# Fitting a helical minibinder to an actinomycete ferredoxin

The site on this ferredoxin from Actinomycetes poses a mixed chemical problem. It is built largely from loops in which aspartates lie right beside aromatic rings, so a binder has to accommodate negative charge and greasy surface within a few residues of each other. Every structure here is computed, and every effect on binding is a judgment from how a structure predictor rates the interface, not a measurement.

Target sequence: MRIRLDRTMCDGFGICAKHAPAYFSLDDWGYAALVGNGEVPEPDQPAVTRALLDCPAHAIVEMAGGTTELSPDTDTHEPEWGIVR

Starting minibinder, 86 residues: SPYERIEIRRNYLLIMRIFKALRLAGVTEISPEVKEIVKGYLEAMRDLVKEVDPDVDIDEVIKYVDEHDSLKETAKAVREHVLKAL

In silico complex, binder last:
Amino acid sequence: MRIRLDRTMCDGFGICAKHAPAYFSLDDWGYAALVGNGEVPEPDQPAVTRALLDCPAHAIVEMAGGTTELSPDTDTHEPEWGIVR
Amino acid sequence: SPYERIEIRRNYLLIMRIFKALRLAGVTEISPEVKEIVKGYLEAMRDLVKEVDPDVDIDEVIKYVDEHDSLKETAKAVREHVLKAL
């Protein structure tokens, strides 16, 4: 699981840091910053998923295609949906 | 009880969006008119918060909004009190 935080979307609720304090820190205004590189190991995924779902601004985005491989090479690198490399 | 948390969350959302808009506009102090709007949302959640978590006292937050002008410190006070109930 790989995540990204869009700080421009953040409204300063702080709920993400309540759910997953190892992955989100808050500044003095309550605006979130991502702790680390956004890689979420399997044991931590439930808490981070709750943070993503409970963020009313939807400022936390799960990134698709982390270890995307082209299958045994169709001739183009195409993502399945919406998110490109 | 889940319905009460939904309404608390809704009022909290509206307050924090007001504060974000003011911060982005370069505002550092809350006007009396904005204080009345913010207090209105806090009053709407007061009894809901008391039912969900009686240790959280929204009247302390209302008093803080009334007595202080700093946008940043008021946003911090609102967050620190209300988030406990969520």

The binder presents helices 1 and 4. Helix 1 runs past the target's D11, F13 and P56, while helix 4 reaches from the target's D28 and W29 to I15 and K18. Each round changes the running best, initially this starting design.

## Round 1: R17H/L83M

With R17H/L83M, the binder likely ranks below the running best. Binder R17, on helix 1, forms a salt bridge with target D11, and binder L83, on helix 4, rests against target G14 and I15. Histidine is shorter than arginine and mostly neutral, and methionine is more flexible than leucine. Either could loosen the fit, but the variant cannot be placed reliably enough to tell.

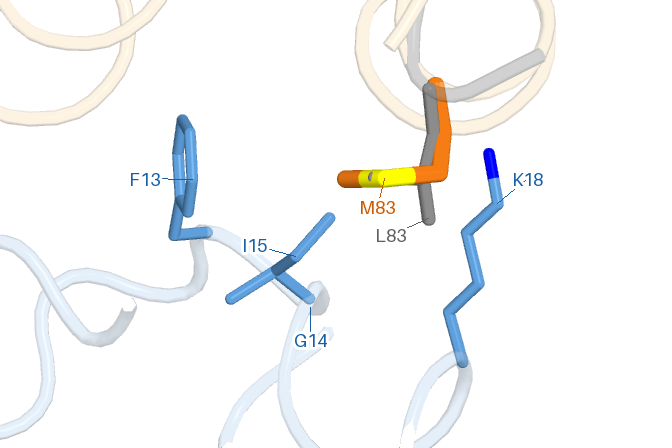
L83M beside target F13, G14, I15 and K18, with the old side chain gray, the new one orange and the target's residues blue. The close-ups each come from a single predicted structure, whose polar contacts are dashed; the description keeps to bonds found in a majority of the models.

## Round 2: Y12Q/E43R

Carrying Y12Q/E43R, the modelled complex appears less stable than the running best. Binder Y12, on helix 1, lies against target F13 and hydrogen bonds to its backbone, whereas E43, on helix 2, has no persistent target contact. Glutamine offers a phenyl ring little nonpolar surface, which may be the cost, though the new binding mode is uncertain and the charge reversal could also matter.

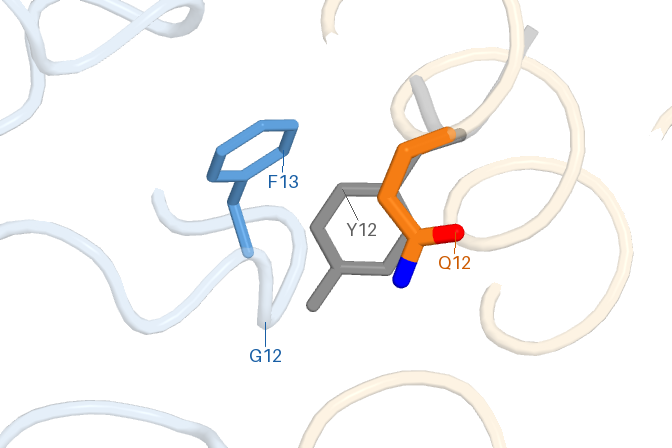
Y12Q near target G12 and F13.

## Round 3: Y12L/L83V

Should the binder carry Y12L/L83V, its affinity is predicted to fall. Leucine gives up the tyrosine's hydrogen bond to target F13, and valine shortens the side chain reaching target G14 and I15. Both remain hydrophobic, so greasiness alone seems insufficient, although no dependable arrangement emerges to show what goes wrong. The starting design stays.

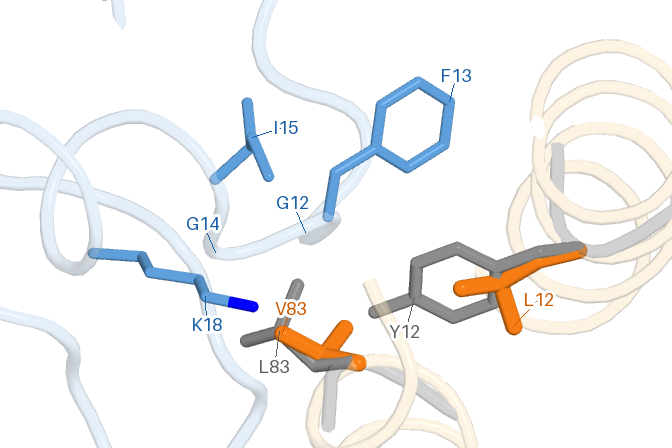
Y12L and L83V, laid onto the earlier design's pose, with target G12, F13, G14, I15 and K18.

## Round 4: R9T/Y12M

For R9T/Y12M, predicted binding improves on the running best. Binder R9, on helix 1, touched target P56 and hydrogen bonded to the backbone of D54. Threonine drops that bond but meets both P56 and F13. Methionine at binder position 12 likewise gives up a hydrogen bond while staying on F13.

Elsewhere, binder R79 and L83 gain contact with target F13, and binder L13 with target D11. My reading is that slimmer side chains let both helices close around the phenyl ring, repaying the lost hydrogen bonds. Neither change can be credited alone, and both are carried forward.

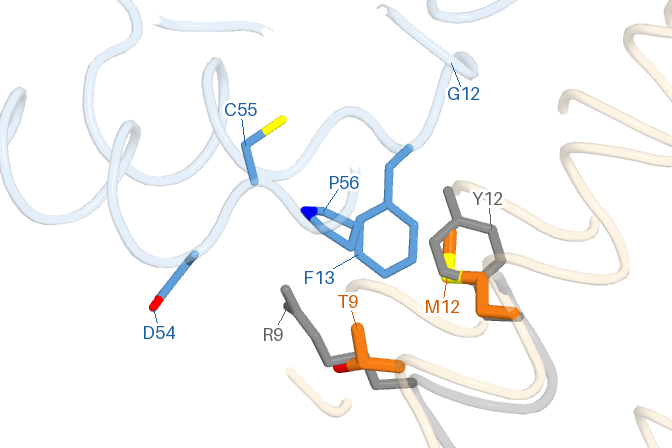
R9T and Y12M with target G12, F13, D54, C55 and P56.

## Round 5: K72Y/L83W

With K72Y/L83W, the binder likely ranks far below the running best. Binder K72, on helix 4, lays its chain along target W29 and pairs its charge with D28, and tyrosine cannot supply that charge. Tryptophan is also much bulkier than the leucine fitted against target F13, G14 and I15. Lost pairing and crowding are both plausible, but the variant's placement is too doubtful to confirm either.

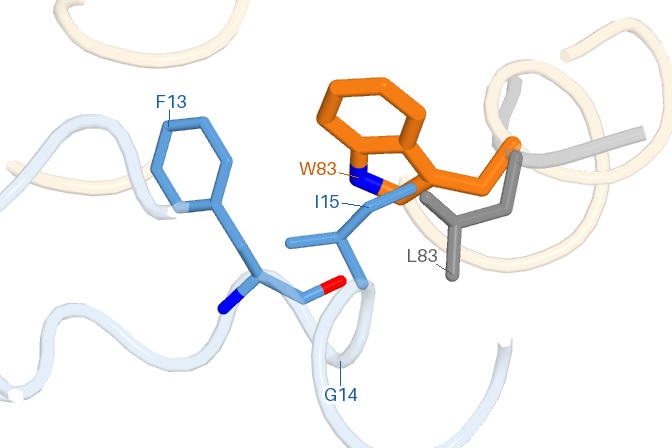
L83W beside target F13, G14 and I15.

## Round 6: V61L/A75M

Carrying V61L/A75M, the computed complex appears more stable than the running best. Binder A75, on helix 4, reached only target W29, and methionine extends to Y31 as well. A flexible, polarizable thioether suits aromatic faces, making this the natural explanation. Binder position 61, on helix 3, has no lasting target contact with either residue, though leucine might help the fold. Both changes join the running best.

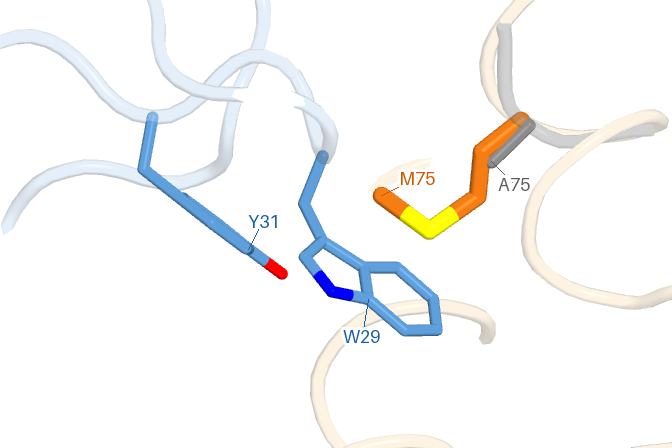
A75M with target W29 and Y31.

## Round 7: K20Y/K72A

Should the binder carry K20Y/K72A, its affinity is expected to fall sharply. Binder K20, on helix 1, hydrogen bonds to the backbone of target T8 and C10, forms a salt bridge with D11 and leans on Y31. Tyrosine can hardly replace an ammonium group held by carbonyls and a carboxylate, and alanine at binder position 72 forfeits the pairing with target D28. The predictor finds no convincing way to dock this variant.

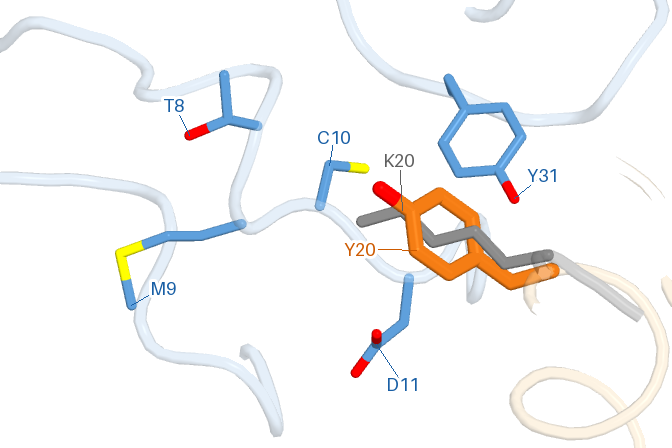
K20Y with target T8, M9, C10, D11 and Y31.

## Round 8: T9Y/L83W

For T9Y/L83W, predicted binding deteriorates greatly. Binder T9 sits against target F13 and P56, and binder L83 also borders F13. Large rings at both positions probably crowd this region, though the variant's position is unresolved. Tryptophan at 83 has now featured in two large losses, each time with a different partner.

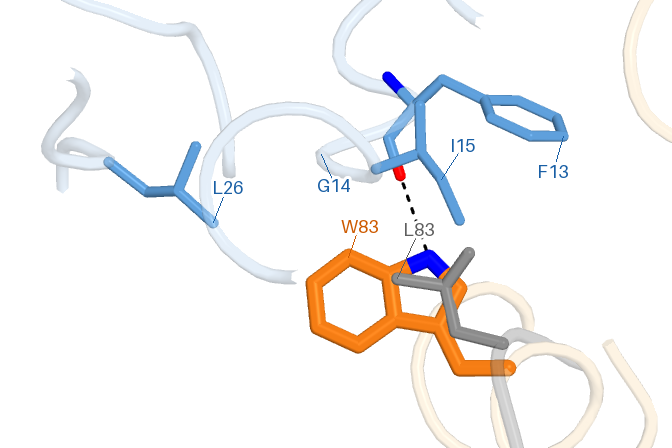
L83W with target F13, G14, I15 and L26.

## Round 9: L83I/L86I

With L83I/L86I, the binder likely ranks below the running best. Isoleucine at binder position 83 keeps target F13, I15 and the backbone hydrogen bond to K18, but trades contact with G14 for contact with K18. At the binder's C-terminus, I86 adds target I15 to the F13 that leucine touched. Branching near the backbone may fit less well against the glycine, but the contacts give no clear explanation, and both leucines stay.

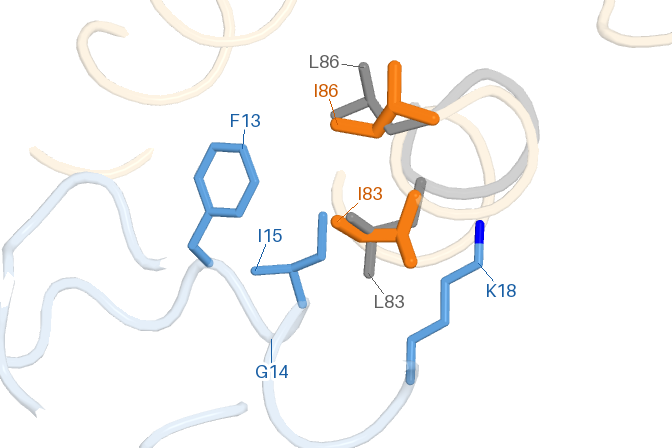
L83I and L86I with target F13, G14, I15 and K18.

## Round 10: T9I/M75A

Carrying T9I/M75A, the modelled complex appears much less stable than the running best. Binder I9 meets target F13 and P56 just as threonine did, while A75 keeps target W29 but loses Y31. Binder R79 also loses a hydrogen bond that it makes to the backbone of target W29 in the running best, and a new salt bridge from binder R5 to target D54 does not compensate. This fits round 6 in suggesting that methionine's reach matters, although T9I may share the cost.

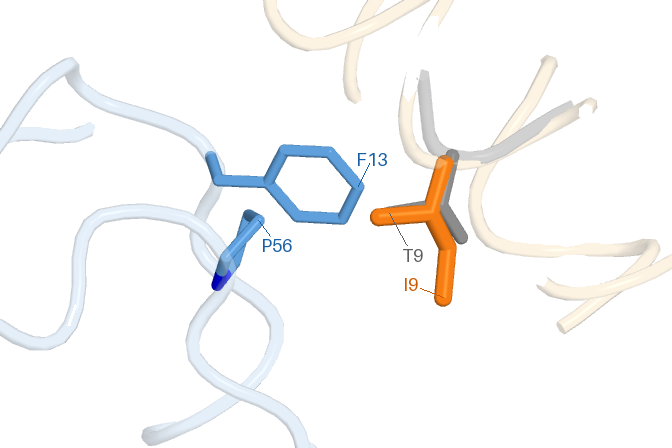
T9I with target F13 and P56.

## Round 11: M12L/K72L

Should the binder carry M12L/K72L, its predicted affinity drops steeply. Binder L12 still touches target F13, and L72 still lies along target D28 and W29. However, the salt bridge to D28 is gone, as is binder R79's hydrogen bond to target W29. Nonpolar contact seems a poor substitute for charge beside an aspartate, though leucine at 12, also present in round 3, may contribute.

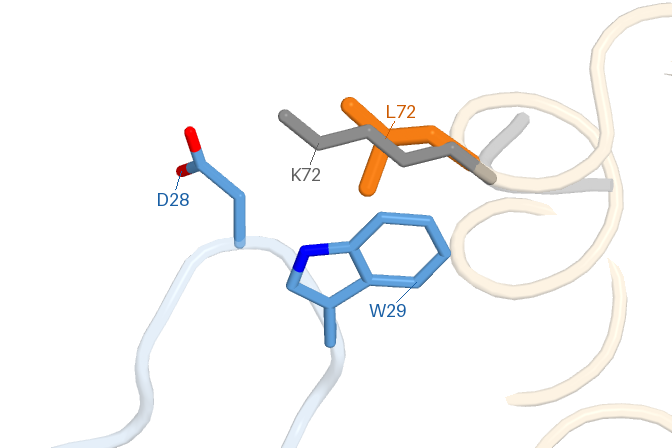
K72L with target D28 and W29.

## Round 12: L13F/L71V

For L13F/L71V, computed binding deteriorates markedly. Binder L13, on helix 1, contacts target D11, F13 and P56. Phenylalanine keeps D11 and P56 but exchanges the target's F13 for A57, perhaps because the larger ring must point elsewhere. Valine at binder position 71, on helix 4, still reaches target W29 but offers it less surface. The contact differences look modest for so large a loss.

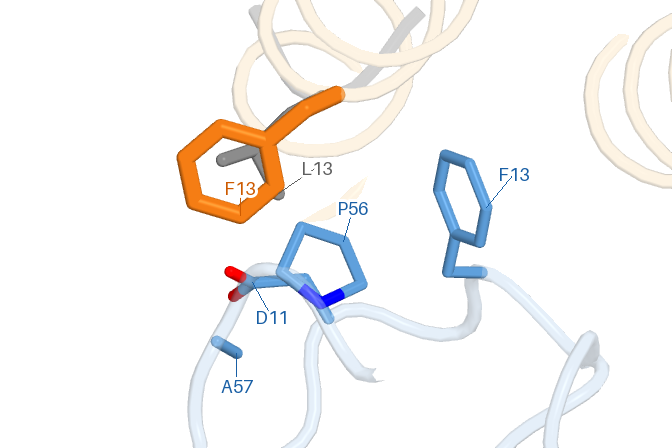
L13F with target D11, F13, P56 and A57.

## Round 13: E4Y/V27A

With E4Y/V27A, the binder likely ranks above the running best. Neither binder position 4, on helix 1, nor 27, in a loop, holds a steady target contact before or after, so contacts do not explain the gain. Removing a negative charge might help against an acidic target, or the fold might settle differently, but both are guesses. The pair is carried forward.

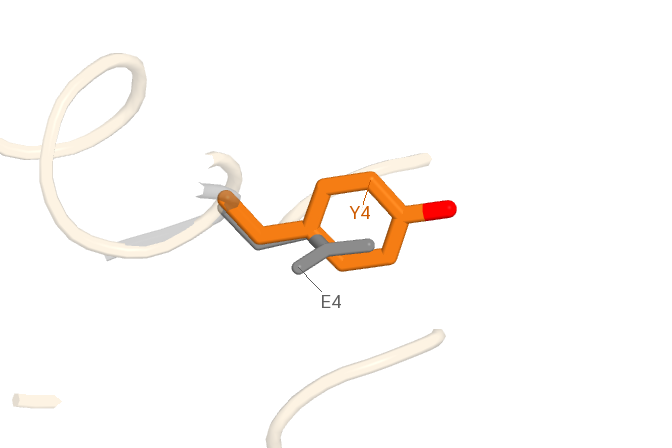
E4Y, with no target residue close enough to be drawn.

## Round 14: K20V/R79H

Carrying K20V/R79H, the predicted complex appears far less stable than the running best. Valine has neither the reach nor the charge for binder K20's bonds to target T8, C10 and D11. Binder R79, on helix 4, spans from target F13 to the backbone of W29, probably too far for histidine. These are inferences from the old contacts, since the new orientation is uncertain.

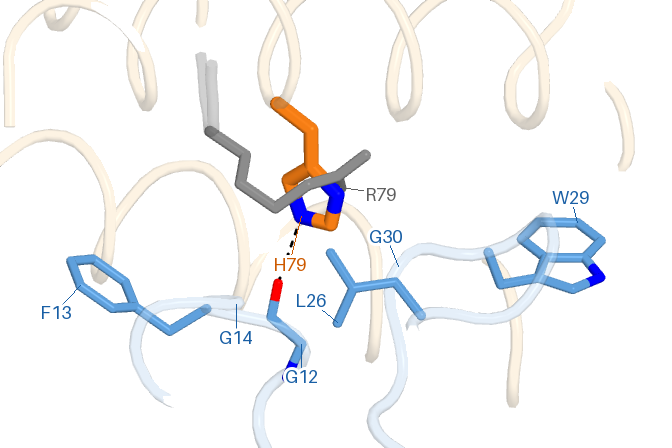
R79H with target G12, F13, G14, L26, W29 and G30.

## Round 15: R17F/R79A

Should the binder carry R17F/R79A, its affinity is expected to fall a long way. Phenylalanine cannot replace binder R17's salt bridge to target D11, and alanine removes the side chain linking target F13 and W29. The variant has no trustworthy docked structure. Every replacement of either arginine has accompanied a loss, though never as a lone change.

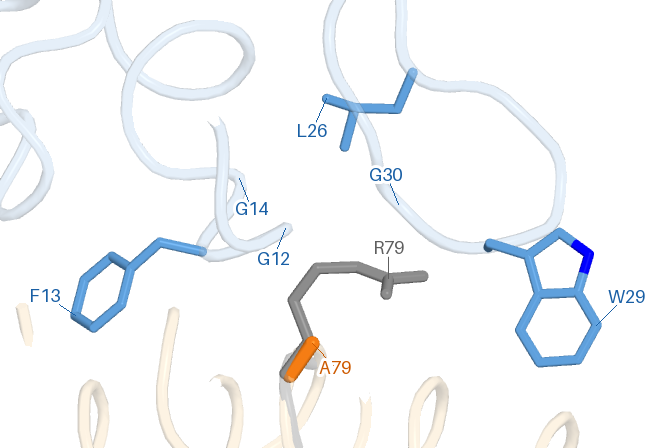
R79A, laid onto the earlier design's pose, with target G12, F13, G14, L26, W29 and G30.

## Round 16: D53E/K84E

For D53E/K84E, predicted binding is essentially unchanged. Binder position 53 lies in a loop with no sustained target contact. Position 84, on helix 4, only grazes target K18 as either lysine or glutamate, so the opposite charges apparently stay too loosely associated to help. The running best stays.

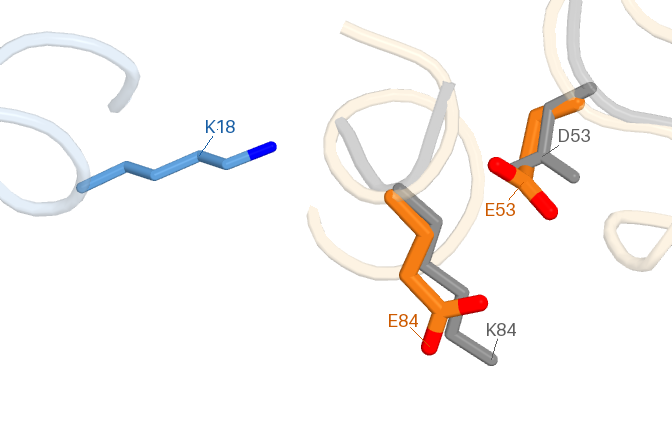
K84E and D53E, with target K18.

## The final design

The best design is that of round 13, carrying E4Y/R9T/Y12M/V27A/V61L/A75M. Its interface is confidently modelled, and it is predicted to bind far better than the start.

Final sequence: SPYYRIEITRNMLLIMRIFKALRLAGATEISPEVKEIVKGYLEAMRDLVKEVDPDVDIDELIKYVDEHDSLKETMKAVREHVLKAL

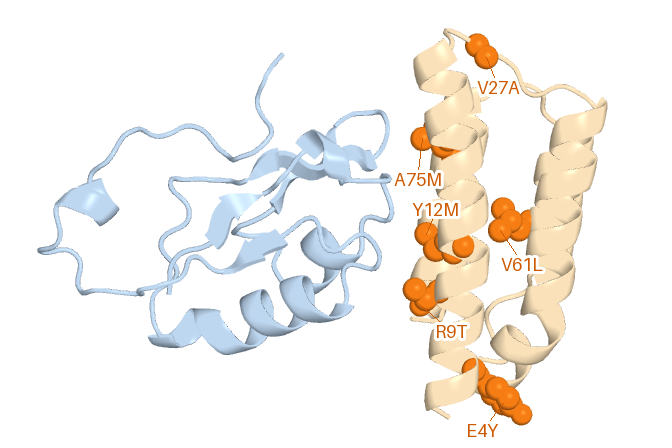
The whole final complex, with the target pale blue, the binder pale orange and the side chains that differ from the start as orange spheres.

## What this target wants

Since changes always came in pairs, preferences at individual positions remain inferences. Around target F13, the predictions favor a close, mostly nonpolar collar: on the binder, a small threonine at 9, a flexible methionine at 12 and leucines at 83 and 86, with L13 alongside on target D11 and P56. Target W29 and Y31 form another aromatic patch, covered by binder R23, L71 and M75, where methionine is favored over alanine, apparently because it reaches both rings.

The predictions also favor long, positive side chains at the polar sites: binder R17 and K20 at target D11, K72 at target D28, and R79 at the backbone of target W29. K20 additionally bonds to the target's loop backbone. They disfavor replacing these with neutral residues, putting bulky rings at binder positions 9, 13 or 83, and assuming that one hydrophobic side chain can stand in for another.